Engineer: What surface does the binder cover on this tetratricopeptide repeat-containing protein from Bosea?

Analyst: Mainly a hydrophobic helix near the N terminus, plus neighbouring helices and loops bearing arginines and aromatic rings. All structures and binding effects here are computed estimates, not measurements.

Engineer: The target is: MQASDQHAVDGRLYIAALIVVGVARKAAPDRALLLNPNSARTLQRGAWNSFYNGQYDKAVDRFRASIRASPLDPRNYNASFGIGFAFFGKECVEAAVEWLEAAMATRPSATFVHRVLASALAHLGRVEEARRAADTFLAGHPGMTVSAILETLPKNAPSYIERFAEGMRKSGIPD

The starting binder, 78 residues long, is: MSKKIKEAWEKAKKSFGDMINADNLDEFVEQLEDNVPEGMPPPLSLKEIKKIAKEFGLDEEEVIEVAKEQGFLDLNLD

Is E65Y likely to make it stickier?

Analyst: Yes, it is predicted to be stickier, and it becomes the baseline. In the binder's fourth helix, Glu65 forms a salt bridge with target Lys26. Tyrosine rests against that lysine instead, while binder Glu62 takes over the charge pairing from Glu65 and Glu69. Lysine's long carbon chain can plausibly accommodate a ring while its tip meets an acid.

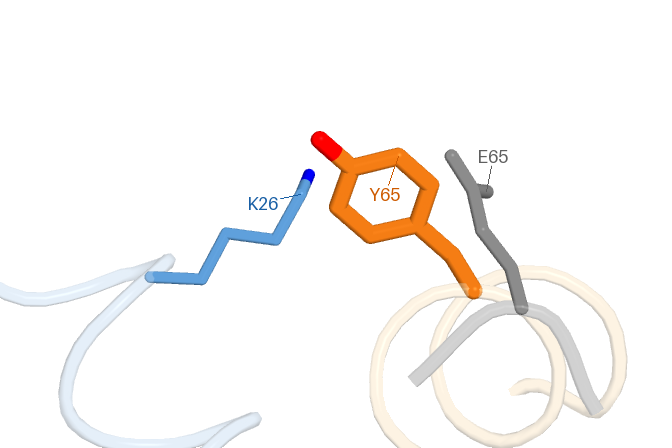
E65Y beside target Lys26, with the old side chain gray, the new one orange and target residues blue. Here and below, any dashes link polar atoms that lie close in one sampled model; only those that persist from model to model count as bonds in the text.

Engineer: Is P43A/I52M/V66A an improvement over the baseline?

Analyst: No, it is a predicted step backward, with no reliable bound arrangement. Before the changes, the binder's loop residue Pro43 touches target Asn49, Ile52 in its third helix meets target Arg12 and Ala16, and Val66 covers target Ile19, Gly22 and Val23. A looser loop or poorer hydrophobic fit could be responsible, but the changes cannot be separated.

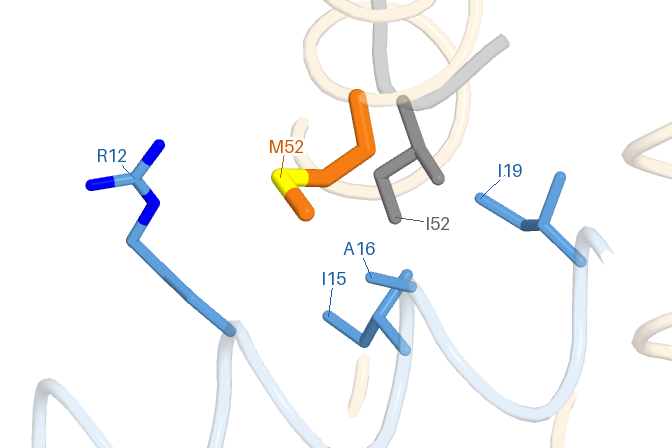
I52M near target Arg12, Ile15, Ala16 and Ile19.

Engineer: What does E48Q do to the strength of the complex?

Analyst: It is expected to weaken it. Glu48, in the binder's third helix, pairs with target Arg12. Glutamine is similar in size but neutral, and only grazes the arginine. Binder Glu55 loses its bridge to the same residue, suggesting that the negative charge helps hold this edge together.

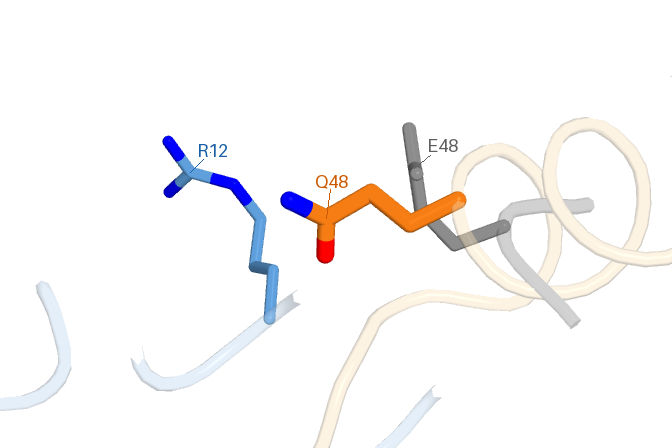
E48Q beside target Arg12.

Engineer: What happens to binding with E38K/M40L/L44F?

Analyst: It likely drops sharply, and the binder has no dependable placement. All three sit in its central loop. In the baseline, Glu38 skims target Phe112, Leu44 contacts target Ile15, and Met40 lies against target Tyr14, Arg45 and Trp48, with a backbone hydrogen bond to Tyr52. Branched leucine might fit poorly where flexible methionine does, though any of the changes could be at fault.

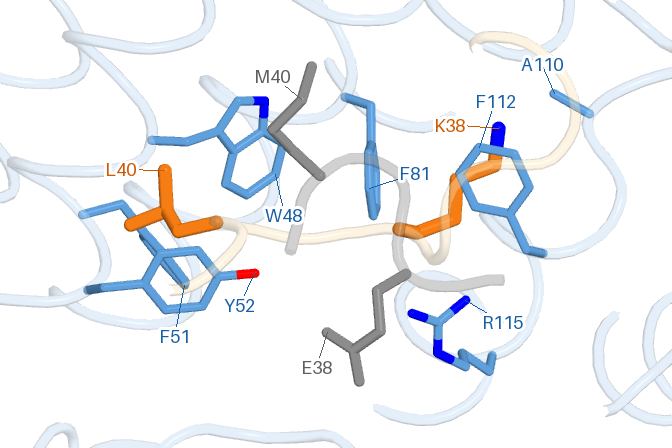
M40L and E38K laid onto the earlier pose, near target Trp48, Tyr52, Phe112 and Arg115.

Engineer: Does E33H tend to improve or spoil binding?

Analyst: It tends to spoil it, by prediction. Glu33, in the binder's second helix, leans on target Arg75. Histidine keeps that contact, reaches target Leu18 and hydrogen-bonds to target Tyr14 and Arg41, but binder Pro43 and Gly71 lose hold of target Asn49. Despite the extra local contacts, an acid may suit these arginines better.

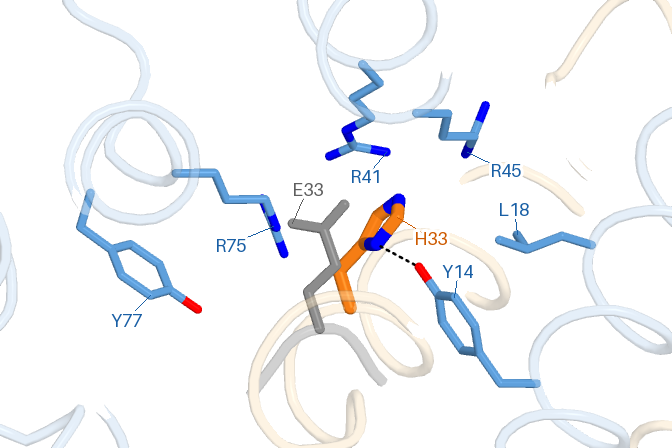
E33H among target Tyr14, Leu18, Arg41 and Arg75.

Engineer: Is E38L likely to make the binder stickier?

Analyst: Yes, much stickier in the prediction, so it joins E65Y in the baseline. Where the loop's glutamate only brushes target Phe112, leucine nestles against target Arg115, Phe137 and Thr152, and its backbone hydrogen-bonds to Arg115. The likely benefit is burying a hydrophobic side chain in a patch the glutamate leaves unused.

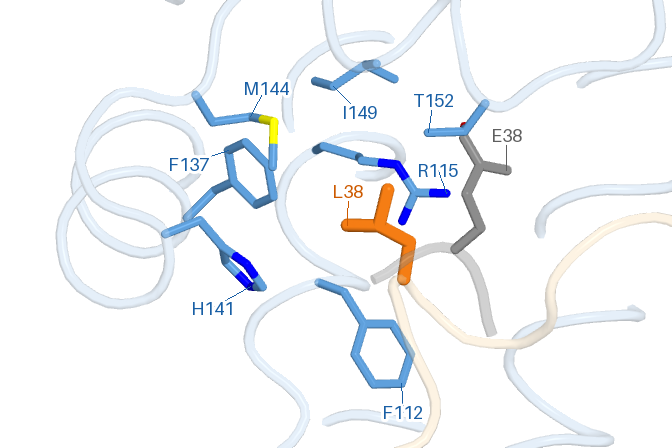
E38L near target Phe112, Arg115, Phe137 and Thr152.

Engineer: Does L75E improve on that baseline?

Analyst: No, it is a large predicted step backward. Neither leucine nor glutamate at this position in the binder's tail keeps a lasting hold on the target. Elsewhere, binder Leu38 loses its packing against target Arg115, and binder Glu33 its hydrogen bond to target Tyr14. The local contacts do not explain why.

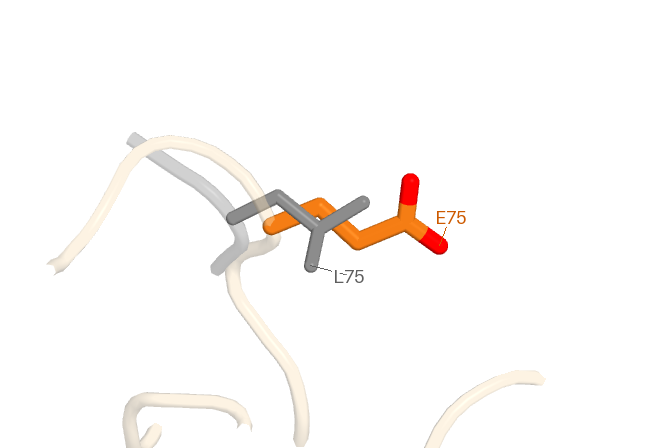
L75E, with no target residue close enough to be drawn.

Engineer: What does L38I do to the strength of the complex?

Analyst: It greatly weakens the modelled complex. Isoleucine gives up leucine's contacts with target Arg115, Phe137 and Thr152 and merely grazes Phe112. Neighbouring binder Gly39 also loses its backbone hydrogen bond to target Asn78. Both side chains are hydrophobic, so shape probably matters: isoleucine branches closer to the backbone.

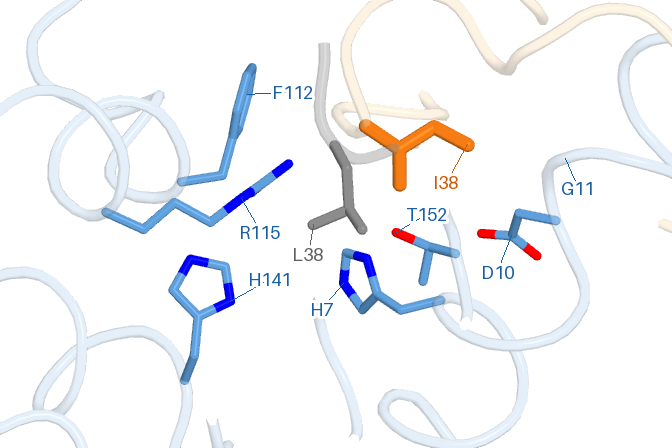
L38I near target Phe112, Arg115 and Thr152.

Engineer: What happens to binding with L44W?

Analyst: It likely falls steeply. Leu44, in the binder's central loop, rests on target Ile15, whereas the tryptophan mutant has no trustworthy docked position. The double ring may be too bulky here. That would fit the earlier mutant containing L44F, although it carries other changes too.

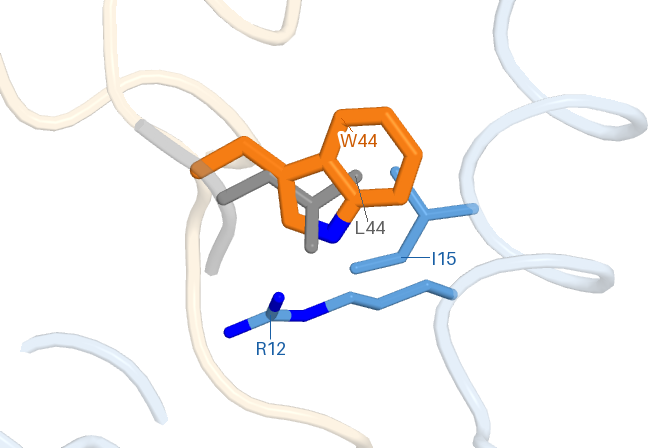
L44W beside target Arg12 and Ile15.

Engineer: Does P42L tend to improve or spoil binding?

Analyst: It is predicted to spoil it badly. The binder's Pro42 sits against target Tyr52 and Pro154. Leucine keeps both and adds Thr152, but binder Glu33 loses its hydrogen bond to target Tyr14 and its packing on Arg41. Proline restricts the backbone, so it may hold the loop in a shape that serves contacts farther away.

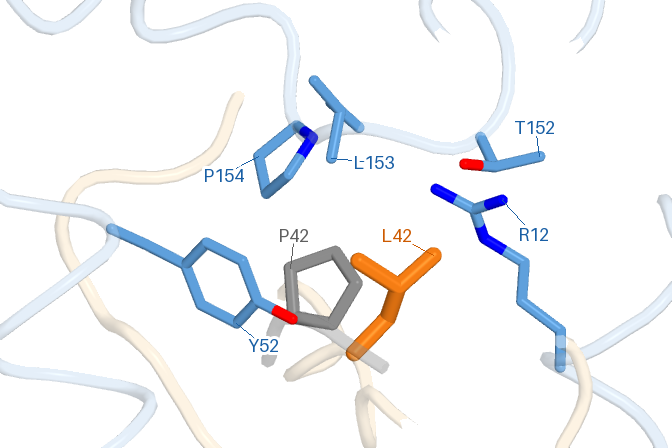
P42L beside target Tyr52, Thr152 and Pro154.

Engineer: Is A8D/P42Y/I52W likely to make the binder stickier?

Analyst: No, likely far less sticky, with no convincing bound structure. In the baseline, Ala8 in the binder's first helix just reaches target Val20, Pro42 meets target Tyr52 and Pro154, and Ile52 covers target Ala16. The mutant puts charge near a hydrophobic surface, removes a proline and adds two large rings. Any of these could hurt.

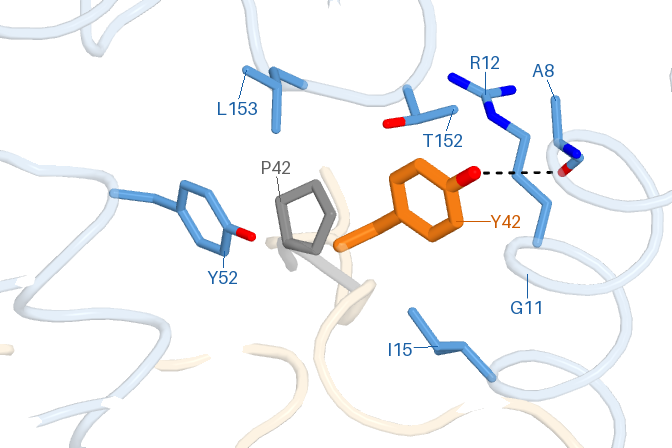
P42Y near target Ile15, Tyr52 and Thr152.

Engineer: Is V66H an improvement over the baseline?

Analyst: No, it is predicted to be on par, and the baseline keeps valine. Histidine retains this fourth-helix position's contacts with target Gly22 and Val23, loses Ile19 and hydrogen-bonds to the Gly22 backbone. Binder Tyr65 also slips off target Lys26. The polar gain may roughly offset the lost packing.

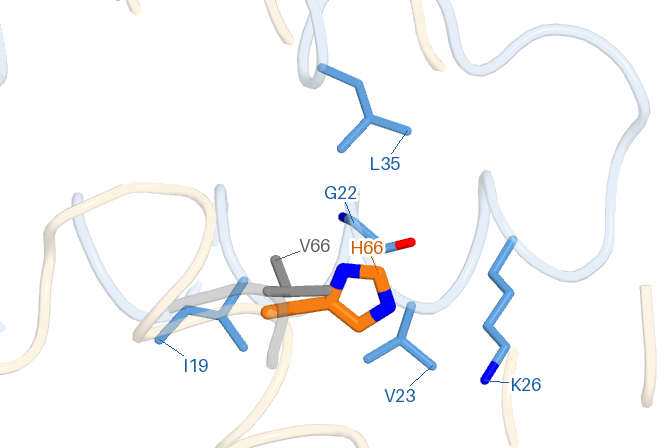
V66H near target Ile19, Gly22, Val23 and Lys26.

Engineer: What does F16M/N24D/N76Y do to the strength of the complex?

Analyst: It is expected to weaken it greatly. Phe16, in the binder's first helix, spans target Val9, Leu13 and Ala17, while methionine keeps only Leu13. Binder loop positions 24 and 76 have little or no contact before or after. Losing the broad ring is a plausible cause, but the other changes could contribute.

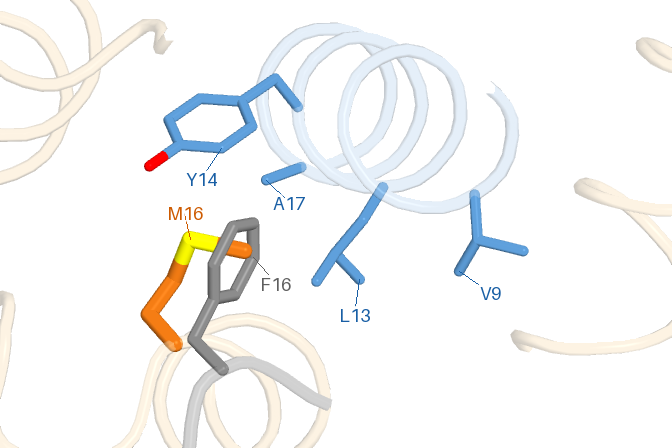
F16M near target Val9, Leu13 and Ala17.

Engineer: What happens to binding with E33H now that the baseline has Leu38?

Analyst: It likely goes down again. Here binder Glu33 hydrogen-bonds to target Tyr14, touches Arg41 and Arg75, and forms a salt bridge with Arg41. Histidine preserves the hydrogen bond and packing and adds target Leu18, but the bridge disappears. Both backgrounds point toward a preference for negative charge.

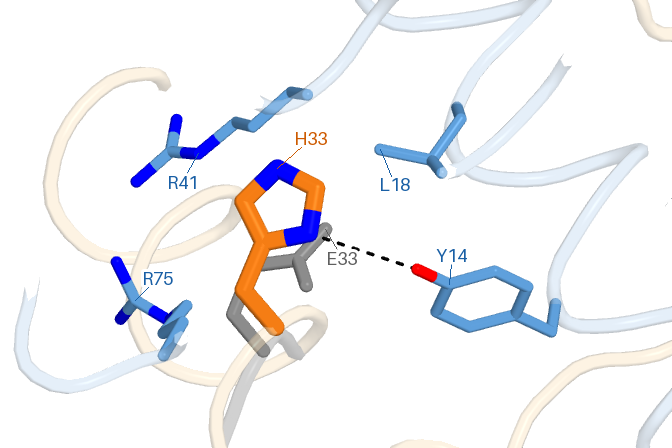
E33H beside target Tyr14, Leu18, Arg41 and Arg75.

Engineer: Does E69T/D74S/L75E tend to improve or spoil binding?

Analyst: It tends to improve predicted binding, and all three changes enter the baseline. Binder positions 69, in the fourth helix, and 74, in the tail, touch the target only lightly before and after. Glu75, unlike the leucine, engages it, with a salt bridge to target Arg62 plus packing and a backbone hydrogen bond to target Asn49. Binder Leu73 replaces Gly71 in bonding to Asn49. Since L75E alone is strongly unfavorable, removing nearby acids may let the tail settle, but the credit belongs to the combination.

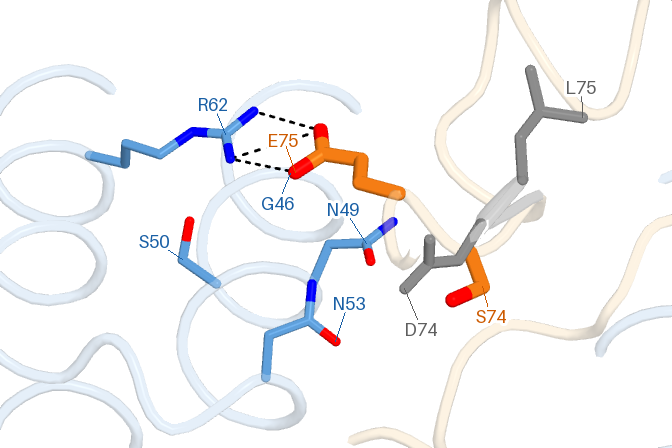
L75E and D74S near target Asn49, Asn53 and Arg62, with the old binder laid onto the new pose.

Engineer: Is L38A likely to make this binder stickier?

Analyst: No, likely less sticky. Alanine only skims target Phe81, Phe112 and Arg115, without leucine's packing on Arg115, Phe137 and Thr152 or its backbone hydrogen bond. A methyl group seems too short to seat the loop in this patch.

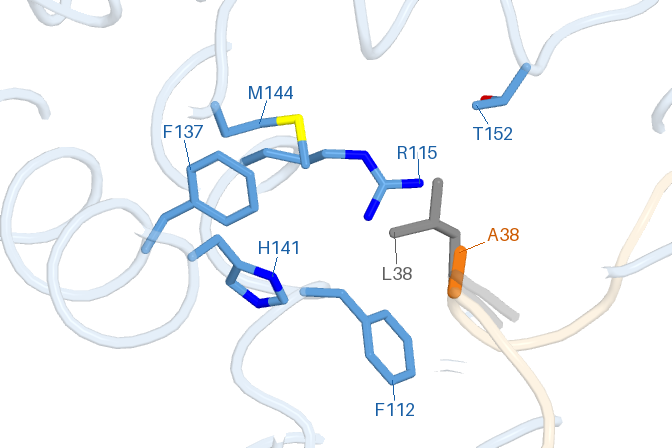
L38A near target Phe112, Arg115, Phe137 and Thr152.

Engineer: Is M19K/L38I/T69E an improvement over the baseline?

Analyst: No, it is a major predicted step backward. Lysine drops the contact that binder loop residue Met19 makes with target Val9. Ile38 leaves leucine's patch for target Arg41 and Gln44, with backbone hydrogen bonds to Trp48 and Asn78, and binder Glu33 loses target Tyr14 and Arg75. Binder position 69 stays peripheral. L38I is a suspect, being harmful alone on an earlier baseline, but its share here is unknown.

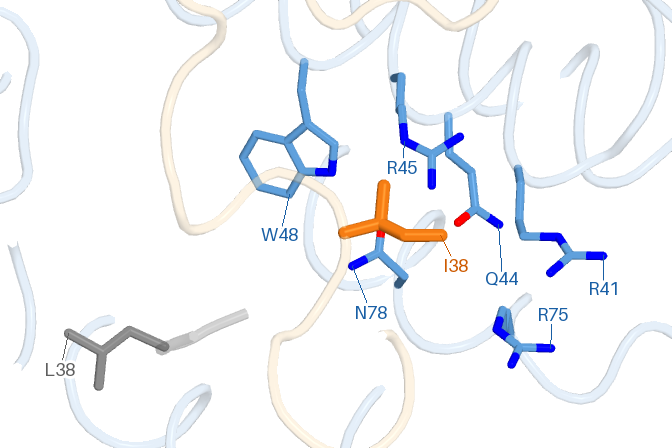
L38I near target Arg41, Gln44, Trp48 and Asn78, with the old binder laid onto the new pose.

Engineer: Which design comes out best?

Analyst: The one carrying E38L/E65Y/E69T/D74S/L75E, predicted to bind far better than the start, with a confidently modelled interface. Its sequence is: MSKKIKEAWEKAKKSFGDMINADNLDEFVEQLEDNVPLGMPPPLSLKEIKKIAKEFGLDEEEVIYVAKTQGFLSENLD

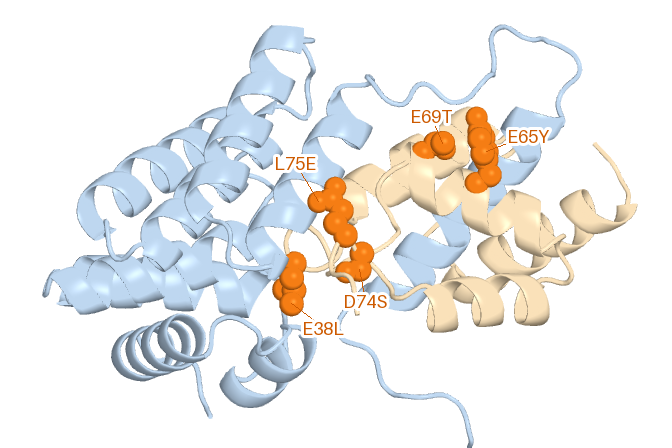
The final complex, with the target pale blue, the binder pale orange and side chains differing from the start as orange spheres.

Engineer: So what does this target want from a binder?

Analyst: The predictions favor hydrophobic cover for the target helix from Leu13 to Ala24, supplied by binder residues such as Phe16, Phe28, Leu32, Ile52, Phe56 and Phe72. In the central loop they favor leucine at 38 against target Arg115, Phe137 and Thr152, rigid proline at 42 and moderately sized leucine at 44, with Met40 lying on target Trp48.

Around that core, they favor acids facing arginines: binder Glu33 near target Arg41 and Arg45, and binder Glu48 at target Arg12. Binder Glu75 reaches target Arg62, but is favored only alongside Thr69 and Ser74. Tyrosine at binder position 65 suits target Lys26, and position 66 tolerates histidine.

They argue against neutralizing the acids at 33 and 48, putting isoleucine or alanine at 38, replacing Pro42 or crowding position 44. Extra contacts at one residue are a poor guide when the same change loosens the interface elsewhere.